# Fitting a nanobody to a helix and its neighbouring loop

The target, a DUF4873 domain-containing protein from Streptomyces, poses a problem of mixed chemistry. Its site sets hydrophobic side chains among polar and charged ones on a short helix, beside a loop rich in glutamate and histidine. A binder must cover the greasy surface while offering partners to the polar groups it takes away from water. All structures and outcomes here are model predictions, and experiments might show otherwise.

Target sequence: MTSRYEGDAVLMAGRLQIPVEAHLVTVDPDGWRGSLRGVPTSRVFDLHDSDVLRLSMPDGQVRQVHMEQASHAHESEFTVVPVSGDGPPPFS

Starting nanobody: EVQLVESGGGLVQPGRSLTLSCAASGFSVSDYPMGWYRQAPGKQRELVAAIFGSDINYADSVKGRFTISRDNAKNSIYLQMNSLRPEDTALYYCAALNLVTLIKYWGQGTQVTVSS

This is the structural model for those sequences.
Amino acid sequence: MTSRYEGDAVLMAGRLQIPVEAHLVTVDPDGWRGSLRGVPTSRVFDLHDSDVLRLSMPDGQVRQVHMEQASHAHESEFTVVPVSGDGPPPFS
Amino acid sequence: EVQLVESGGGLVQPGRSLTLSCAASGFSVSDYPMGWYRQAPGKQRELVAAIFGSDINYADSVKGRFTISRDNAKNSIYLQMNSLRPEDTALYYCAALNLVTLIKYWGQGTQVTVSS
């Protein structure tokens, strides 16, 4: 079991699909967290408004994620979205 | 203190145009993602358009008819609404989102009514 993932993923908010670069780590005792890069900043409204967010991995795994408060904002057109998930990570 | 004040709503006939304005105070409109929402009677509030820098998005129902814009000198955003339809009837709200705290700020809303 790898303790981290760095690579492509798709962030899903209802019908909205956003290609992202995911940087994820496992968290003891259970769960995982990280950041999603490449989210168009205007789309953060859609993420904030969604009841359920999902992260789809290139191998077909899909997990529910939760958007966390950001510690910083940068880049005028894109933002980094901090996320967390409970239970099994979407990477091996 | 963050404040958002919308204006420009009214009663118009189908096919006509309106421009909504949102004057912001307590922050610069260039620093926060800004958006227009609307809420029709008995429906949930929905995002219509959003802007941050050069990044803009629209709801599918308004693409090609509505245009969001920002004027940093006036610290304001606008919604140009063309080819209005009865289903565009709603209370329109300006919103700003603090990306660090995830707090969303709302204006009071301005009513747009599209009717014959």

Numbering is sequential along each chain and follows no antibody scheme. Initially, binder Pro33, Tyr37, Leu47, Ala50 and Leu97 surround target Phe45. The binder's CDR2 loop meets the start of the helix, while CDR3 spans helix and loop. Each candidate is made from the best design so far, the incumbent, and compared with it.

## 1. Tyr32 to Pro, Lys104 to Ile

With these substitutions, the binder's predicted hold on the target loosens sharply. Binder Tyr32 had no steady contact, whereas Lys104 lay against target His48 and formed a salt bridge with Asp49. The candidate cannot be placed reliably on the target. Proline may distort CDR1, but its effect cannot be separated from isoleucine's.

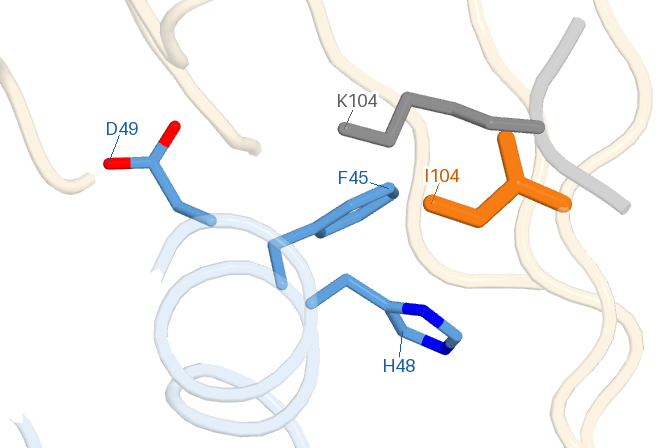
Binder Lys104 to Ile beside target Phe45, His48 and Asp49, with the old side chain gray, the new one orange and target residues blue. In every panel, a dashed line is a polar contact in that particular model; some don't hold up in repeat predictions, and the text doesn't count them.

## 2. Met34 to Tyr, Asp55 to Gly, Leu102 to Trp

Next to the incumbent, this variant is predicted to bind about equally well. Binder Trp102 keeps leucine's contact with target Met67, trades Gln69 for Val44 and Val81, and hydrogen-bonds to the Glu68 backbone. Gly55, however, gives up aspartate's hydrogen bonds to target Thr41 and Ser42. Position 34 only grazes the target either way. Gain and loss may cancel, and the starting design stays.

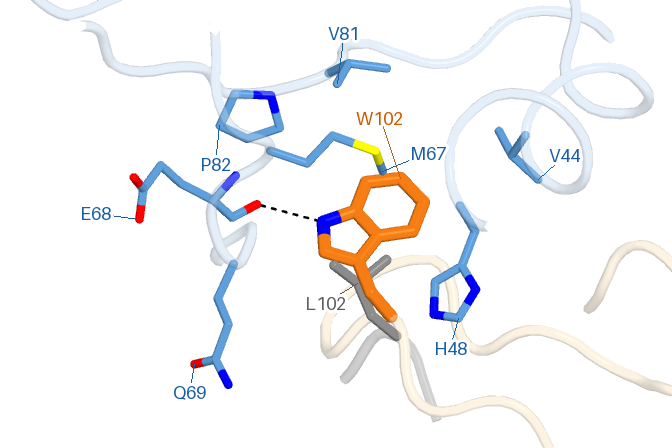
Binder Leu102 to Trp among target Val44, Met67, Glu68 and Val81.

## 3. Met34 to Tyr, Phe52 to Tyr, Leu102 to Trp

These substitutions boost predicted affinity. Binder Trp102 again lays its broad ring against target Val44, Met67 and Val81 and bonds to the Glu68 backbone. Tyr52 meets target Thr41 and Ser76 as phenylalanine did. The advantage over candidate 2 could come from keeping Asp55, adding Tyr52, or both. All three substitutions are carried forward.

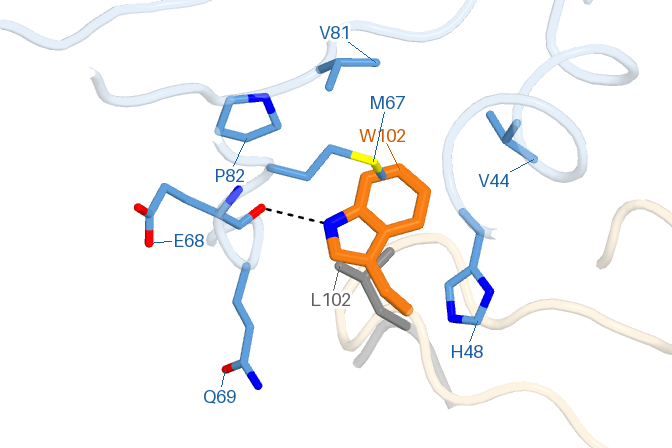
Binder Leu102 to Trp with target Val44, His48, Met67, Glu68 and Val81.

## 4. Asn57 to Trp, Thr101 to Leu, Lys104 to Leu

With this set, the modelled hold loosens greatly. Binder Trp57 still rests on target Arg43 but loses asparagine's hydrogen bonds to Ser42 and Arg43. Leu104 gives up polar bonds to target His48 and Asp49 and lies against Phe45 and His48, while position 101 remains peripheral. Lost polar pairing is a plausible cost, though no substitution is isolated.

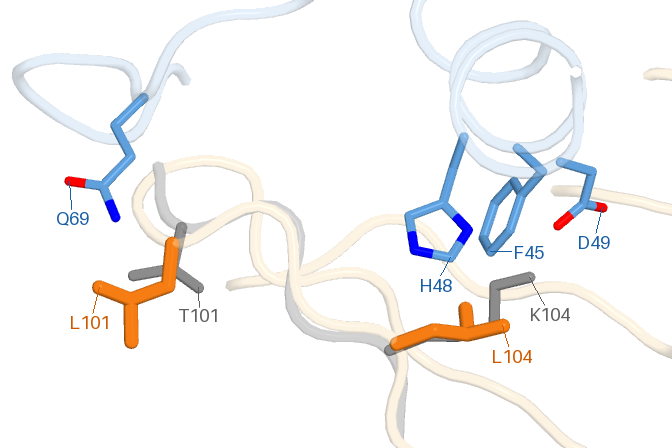
Binder Lys104 to Leu and Thr101 to Leu near target Phe45, His48, Asp49 and Gln69.

## 5. Tyr52 to Phe, Val100 to Thr, Lys104 to Arg

Against the incumbent, this variant is expected to bind worse. Binder Arg104 preserves the salt bridge to target Asp49 but not the hydrogen bond to His48, and Phe52 retains the ring's packing. Thr100 keeps its backbone bond to target Ala70 yet leaves His72 and Ala73. Threonine resembles valine in shape, but its hydroxyl may be harder to bury here.

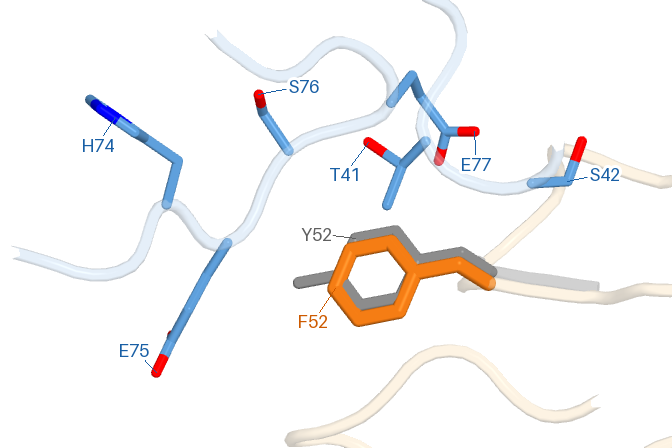
Binder Tyr52 to Phe beside target Thr41, Glu75 and Ser76.

## 6. Asn57 to Asp, Val100 to Thr, Trp102 to Leu

These substitutions severely compromise computed affinity. Binder Asp57 gains a salt bridge to target Arg43 but sits near Asp46, where like charges probably repel. Thr100 again loses valine's packing, and the smaller Leu102 no longer reaches target Val44, Val81 or the Glu68 backbone. Any of these could contribute.

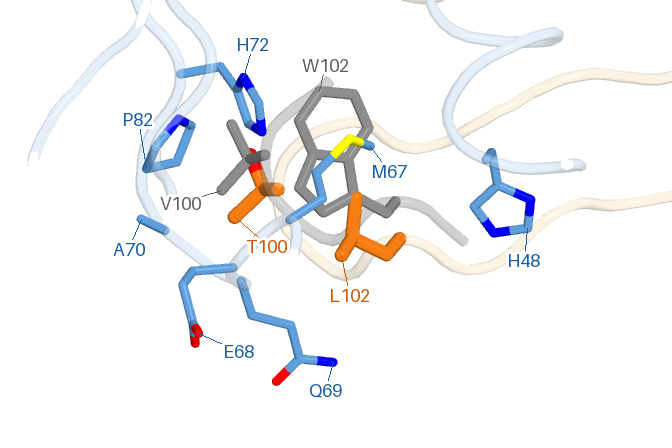
Binder Trp102 to Leu and Val100 to Thr near target Met67, Glu68, Ala70 and His72.

## 7. Ile56 to Leu, Ala95 to Val

With this pair, the predicted hold becomes much looser. Before and after, binder position 56 only skims target Ser42, and position 95 only skims Phe45, so their own contacts do not explain the result. Elsewhere, binder Asn57 loses its bonds to target Ser42 while gaining one to Asp46, and binder Pro33 leaves target Val44, suggesting an indirect shift.

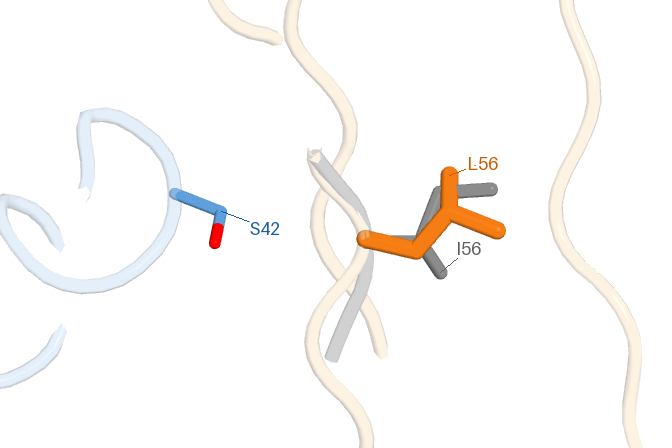
Binder Ile56 to Leu beside target Ser42.

## 8. Pro33 to Val, Ala95 to Val

Next to the incumbent, this variant is predicted to bind better. Binder Val33 keeps proline's contacts with target Thr41, Val44 and Phe45, and Val95 now presses against Phe45. Binder Ser30 also gains a hydrogen bond to target Glu75. Since Val95 scarcely reached Phe45 in candidate 7, its fit may depend on its neighbours. Both valines enter the incumbent.

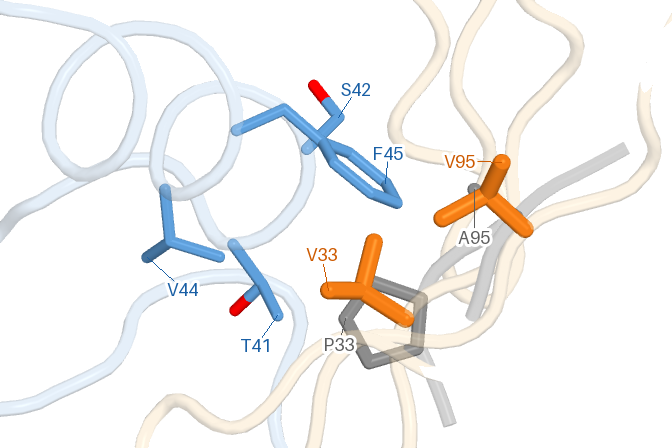
Binder Pro33 to Val and Ala95 to Val with target Thr41, Ser42, Val44 and Phe45.

## 9. Ser30 to Gly, Ile56 to Leu, Lys104 to Leu

These substitutions compromise predicted affinity. Lacking a side chain, binder Gly30 loses serine's hydrogen bond and packing with target Glu75. Leu104 exchanges the salt bridge to target Asp49 for contact with Phe45, and Leu56 stays marginal. Losing the Glu75 contact may matter, but the effects are entangled.

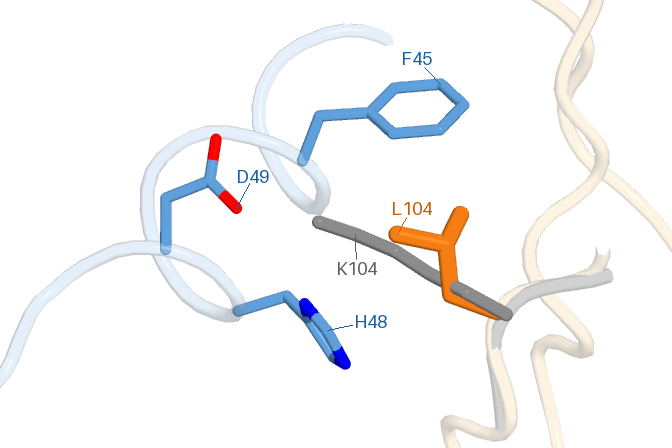
Binder Lys104 to Leu beside target Phe45, His48 and Asp49.

## 10. Ser30 to Gly, Tyr52 to Phe, Val100 to Thr

With these changes, the computed hold loosens greatly. Binder Gly30 releases target Glu75, and Thr100 loses contact with target His72 and Ala73. Phe52 keeps the ring's contacts and adds target Glu75. Weakening separate attachments to the same target loop may explain the large drop.

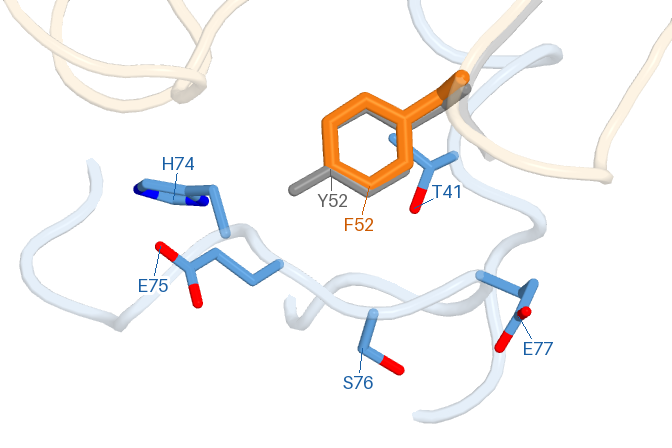
Binder Tyr52 to Phe near target Thr41 and His74 through Glu77.

## 11. Ile56 to Leu, Leu97 to Gly

Compared with the incumbent, this variant is expected to bind about equally well. Binder Leu97 lay against target Val44, Phae45 and His48, whereas glycine hardly reaches Phae45. Leu56 remains peripheral, while binder Asn57 gains a bond to target Asp46 and binder Trp102 settles against target His48. Such adjustments may offset the missing side chain. Neither substitution is adopted here.

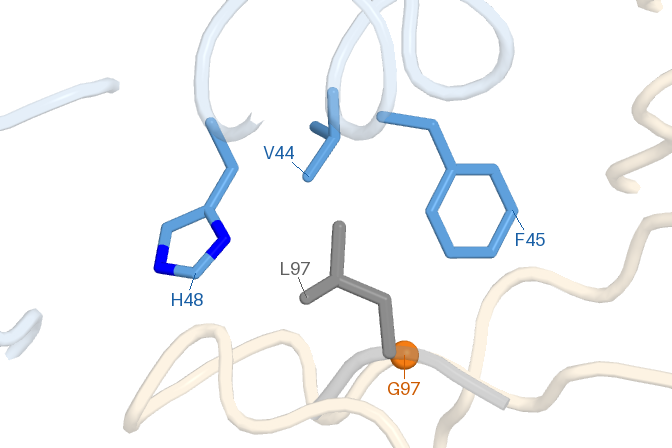
Binder Leu97 to Gly facing target Val44, Phe45 and His48.

## 12. Tyr52 to Phe, Asp55 to Ser, Val100 to Thr

This combination compromises modelled affinity. Binder Ser55 preserves aspartate's hydrogen bonds to target Thr41 and Ser42, and Phe52 remains packed, but Thr100 again leaves target His72 and Ala73. Binder Ser30 and Ser54 also lose bonds to the target loop. A poorer fit along that loop is a reasonable inference.

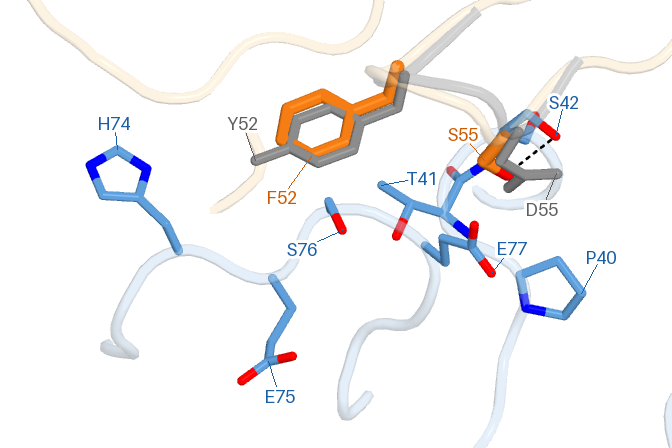
Binder Asp55 to Ser and Tyr52 to Phe with target Thr41, Ser42, Ser76 and Glu77.

## 13. Tyr52 to Arg, Asn57 to Pro

With this pair, the predicted hold loosens. Binder Arg52 keeps target Thr41 and bonds to the His74 backbone, but leaves Ser76. Pro57 touches target Ser42 and Arg43, yet has no amide side chain to bond with them as asparagine did. Binder Asp55 shifts from the target backbone to a salt bridge with Arg43, which apparently does not repay the losses.

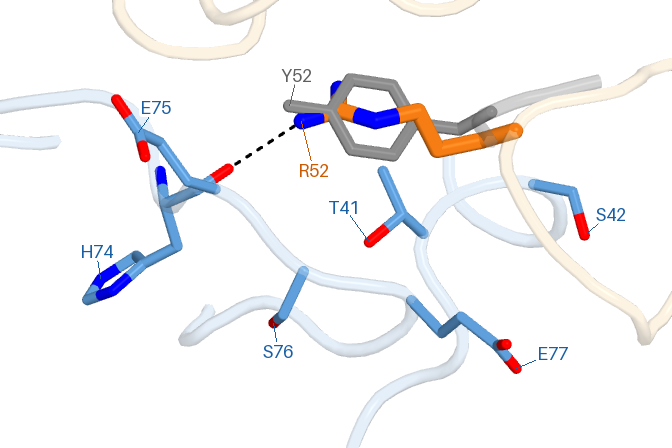
Binder Tyr52 to Arg near target Thr41, His74 and Ser76.

## 14. Tyr52 to Trp, Thr101 to Val

Next to the incumbent, this variant is computed to bind worse. Binder Trp52 extends tyrosine's contacts to target Glu75 and Glu77 and bonds to the Ser76 backbone, while Val101 meets target Gln69 more closely than threonine did. However, binder Ser30 and Asn57 lose hydrogen bonds to target Glu75 and Ser42, respectively. The larger ring may gain contact at its neighbours' expense.

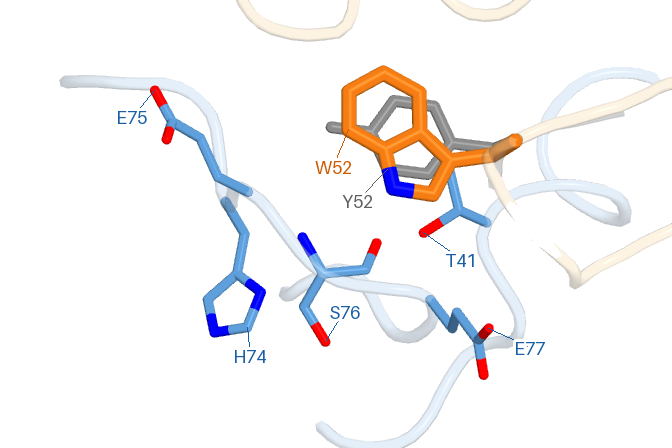
Binder Tyr52 to Trp beside target Thr41, Glu75, Ser76 and Glu77.

## 15. Ile56 to Leu, Leu97 to Gly, Lys104 to Leu

These substitutions boost predicted affinity. Binder Leu104 gives up the salt bridge to target Asp49 and rests on Phe45 and His48. Gly97 again sheds leucine's packing, and Leu56 stays marginal. Only Leu104 distinguishes this design from candidate 11, so it earns the credit in this background. Candidates 4 and 9 also carried it, but with Leu97 and other changes. Removing Leu97 may give it room on the same aromatic surface. All three substitutions are carried forward.

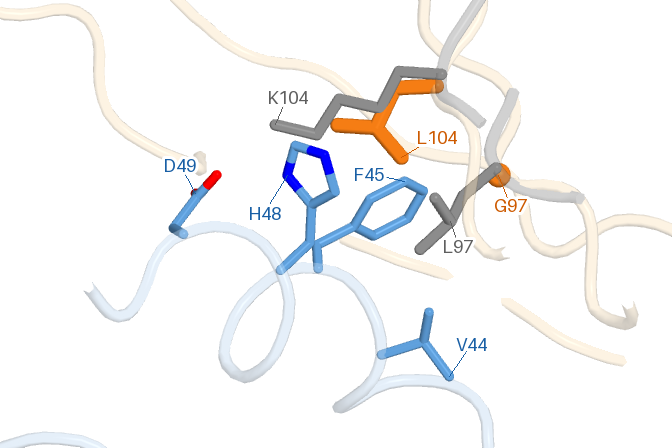
Binder Lys104 to Leu and Leu97 to Gly with target Val44, Phe45, His48 and Asp49.

## 16. Leu99 to Phe, Thr101 to Asp

With this pair, the modelled hold loosens sharply. Binder Leu99 touched target Thr41 and Ala73, whereas Phe99 reaches in among target Val39, Thr41, Val44, Leu47, Thr79 and Val81. Asp101 gains a backbone bond to target Gln69. Meanwhile, binder Ser30 and Asp31 lose target Glu75 and Ala73. The ring may displace the target loop, or the added negative charge may suit this acidic region poorly.

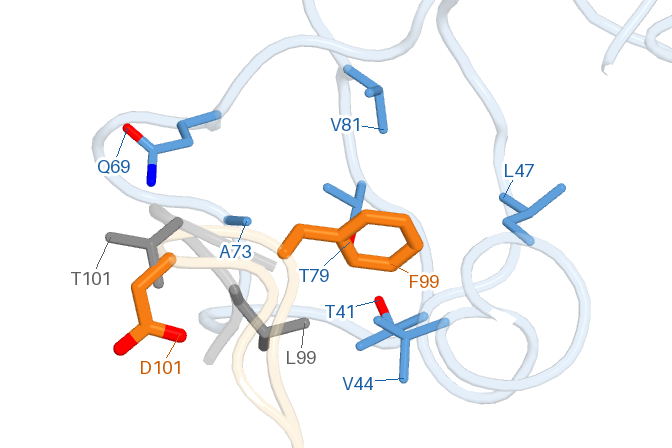
Binder Leu99 to Phe and Thr101 to Asp among target Val44, Leu47, Gln69, Thr79 and Val81.

## The resulting design

Candidate 15 is the overall best, with a confidently modelled interface and far better predicted binding than the start. It carries Val33, Tyr34, Tyr52, Leu56, Val95, Gly97, Trp102 and Leu104.

Final sequence: EVQLVESGGGLVQPGRSLTLSCAASGFSVSDYVYGWYRQAPGKQRELVAAIYGSDLNYADSVKGRFTISRDNAKNSIYLQMNSLRPEDTALYYCVAGNLVTWILYWGQGTQVTVSS

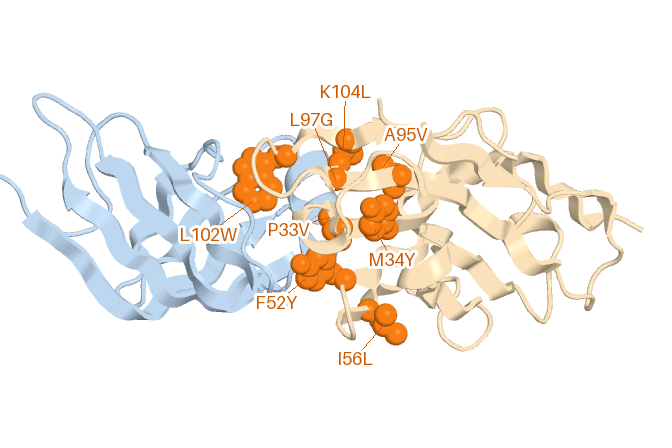
The whole final complex, with the target pale blue, the binder pale orange and side chains that differ from the start as orange spheres.

## What this target wants from a binder

The predictions favor a hydrophobic cradle for target Phe45, built from binder Val33, Tyr37, Leu47, Ala50, Val95 and, alongside Gly97, Leu104. Beside it, the favored designs carry tryptophan at 102, whose ring covers target Val44, Met67 and Val81 while donating a hydrogen bond, and modest aliphatic side chains at 99 and 100 against the target loop.

Around this core, they favor small hydrogen-bonding side chains: binder Ser30 for target Glu75, and binder Asp55 and Asn57 for the start of the helix. Tyrosine at binder position 52 spans helix and loop, and no candidate replacing it improves predicted binding.

The predictions argue against proline at binder position 32, glycine at 30, threonine at 100, replacing Asn57, and pairing Phe99 with Asp101, although each was tried only with other changes. They also caution against bulk or charge that adds contacts while dislodging neighbouring hydrogen bonds.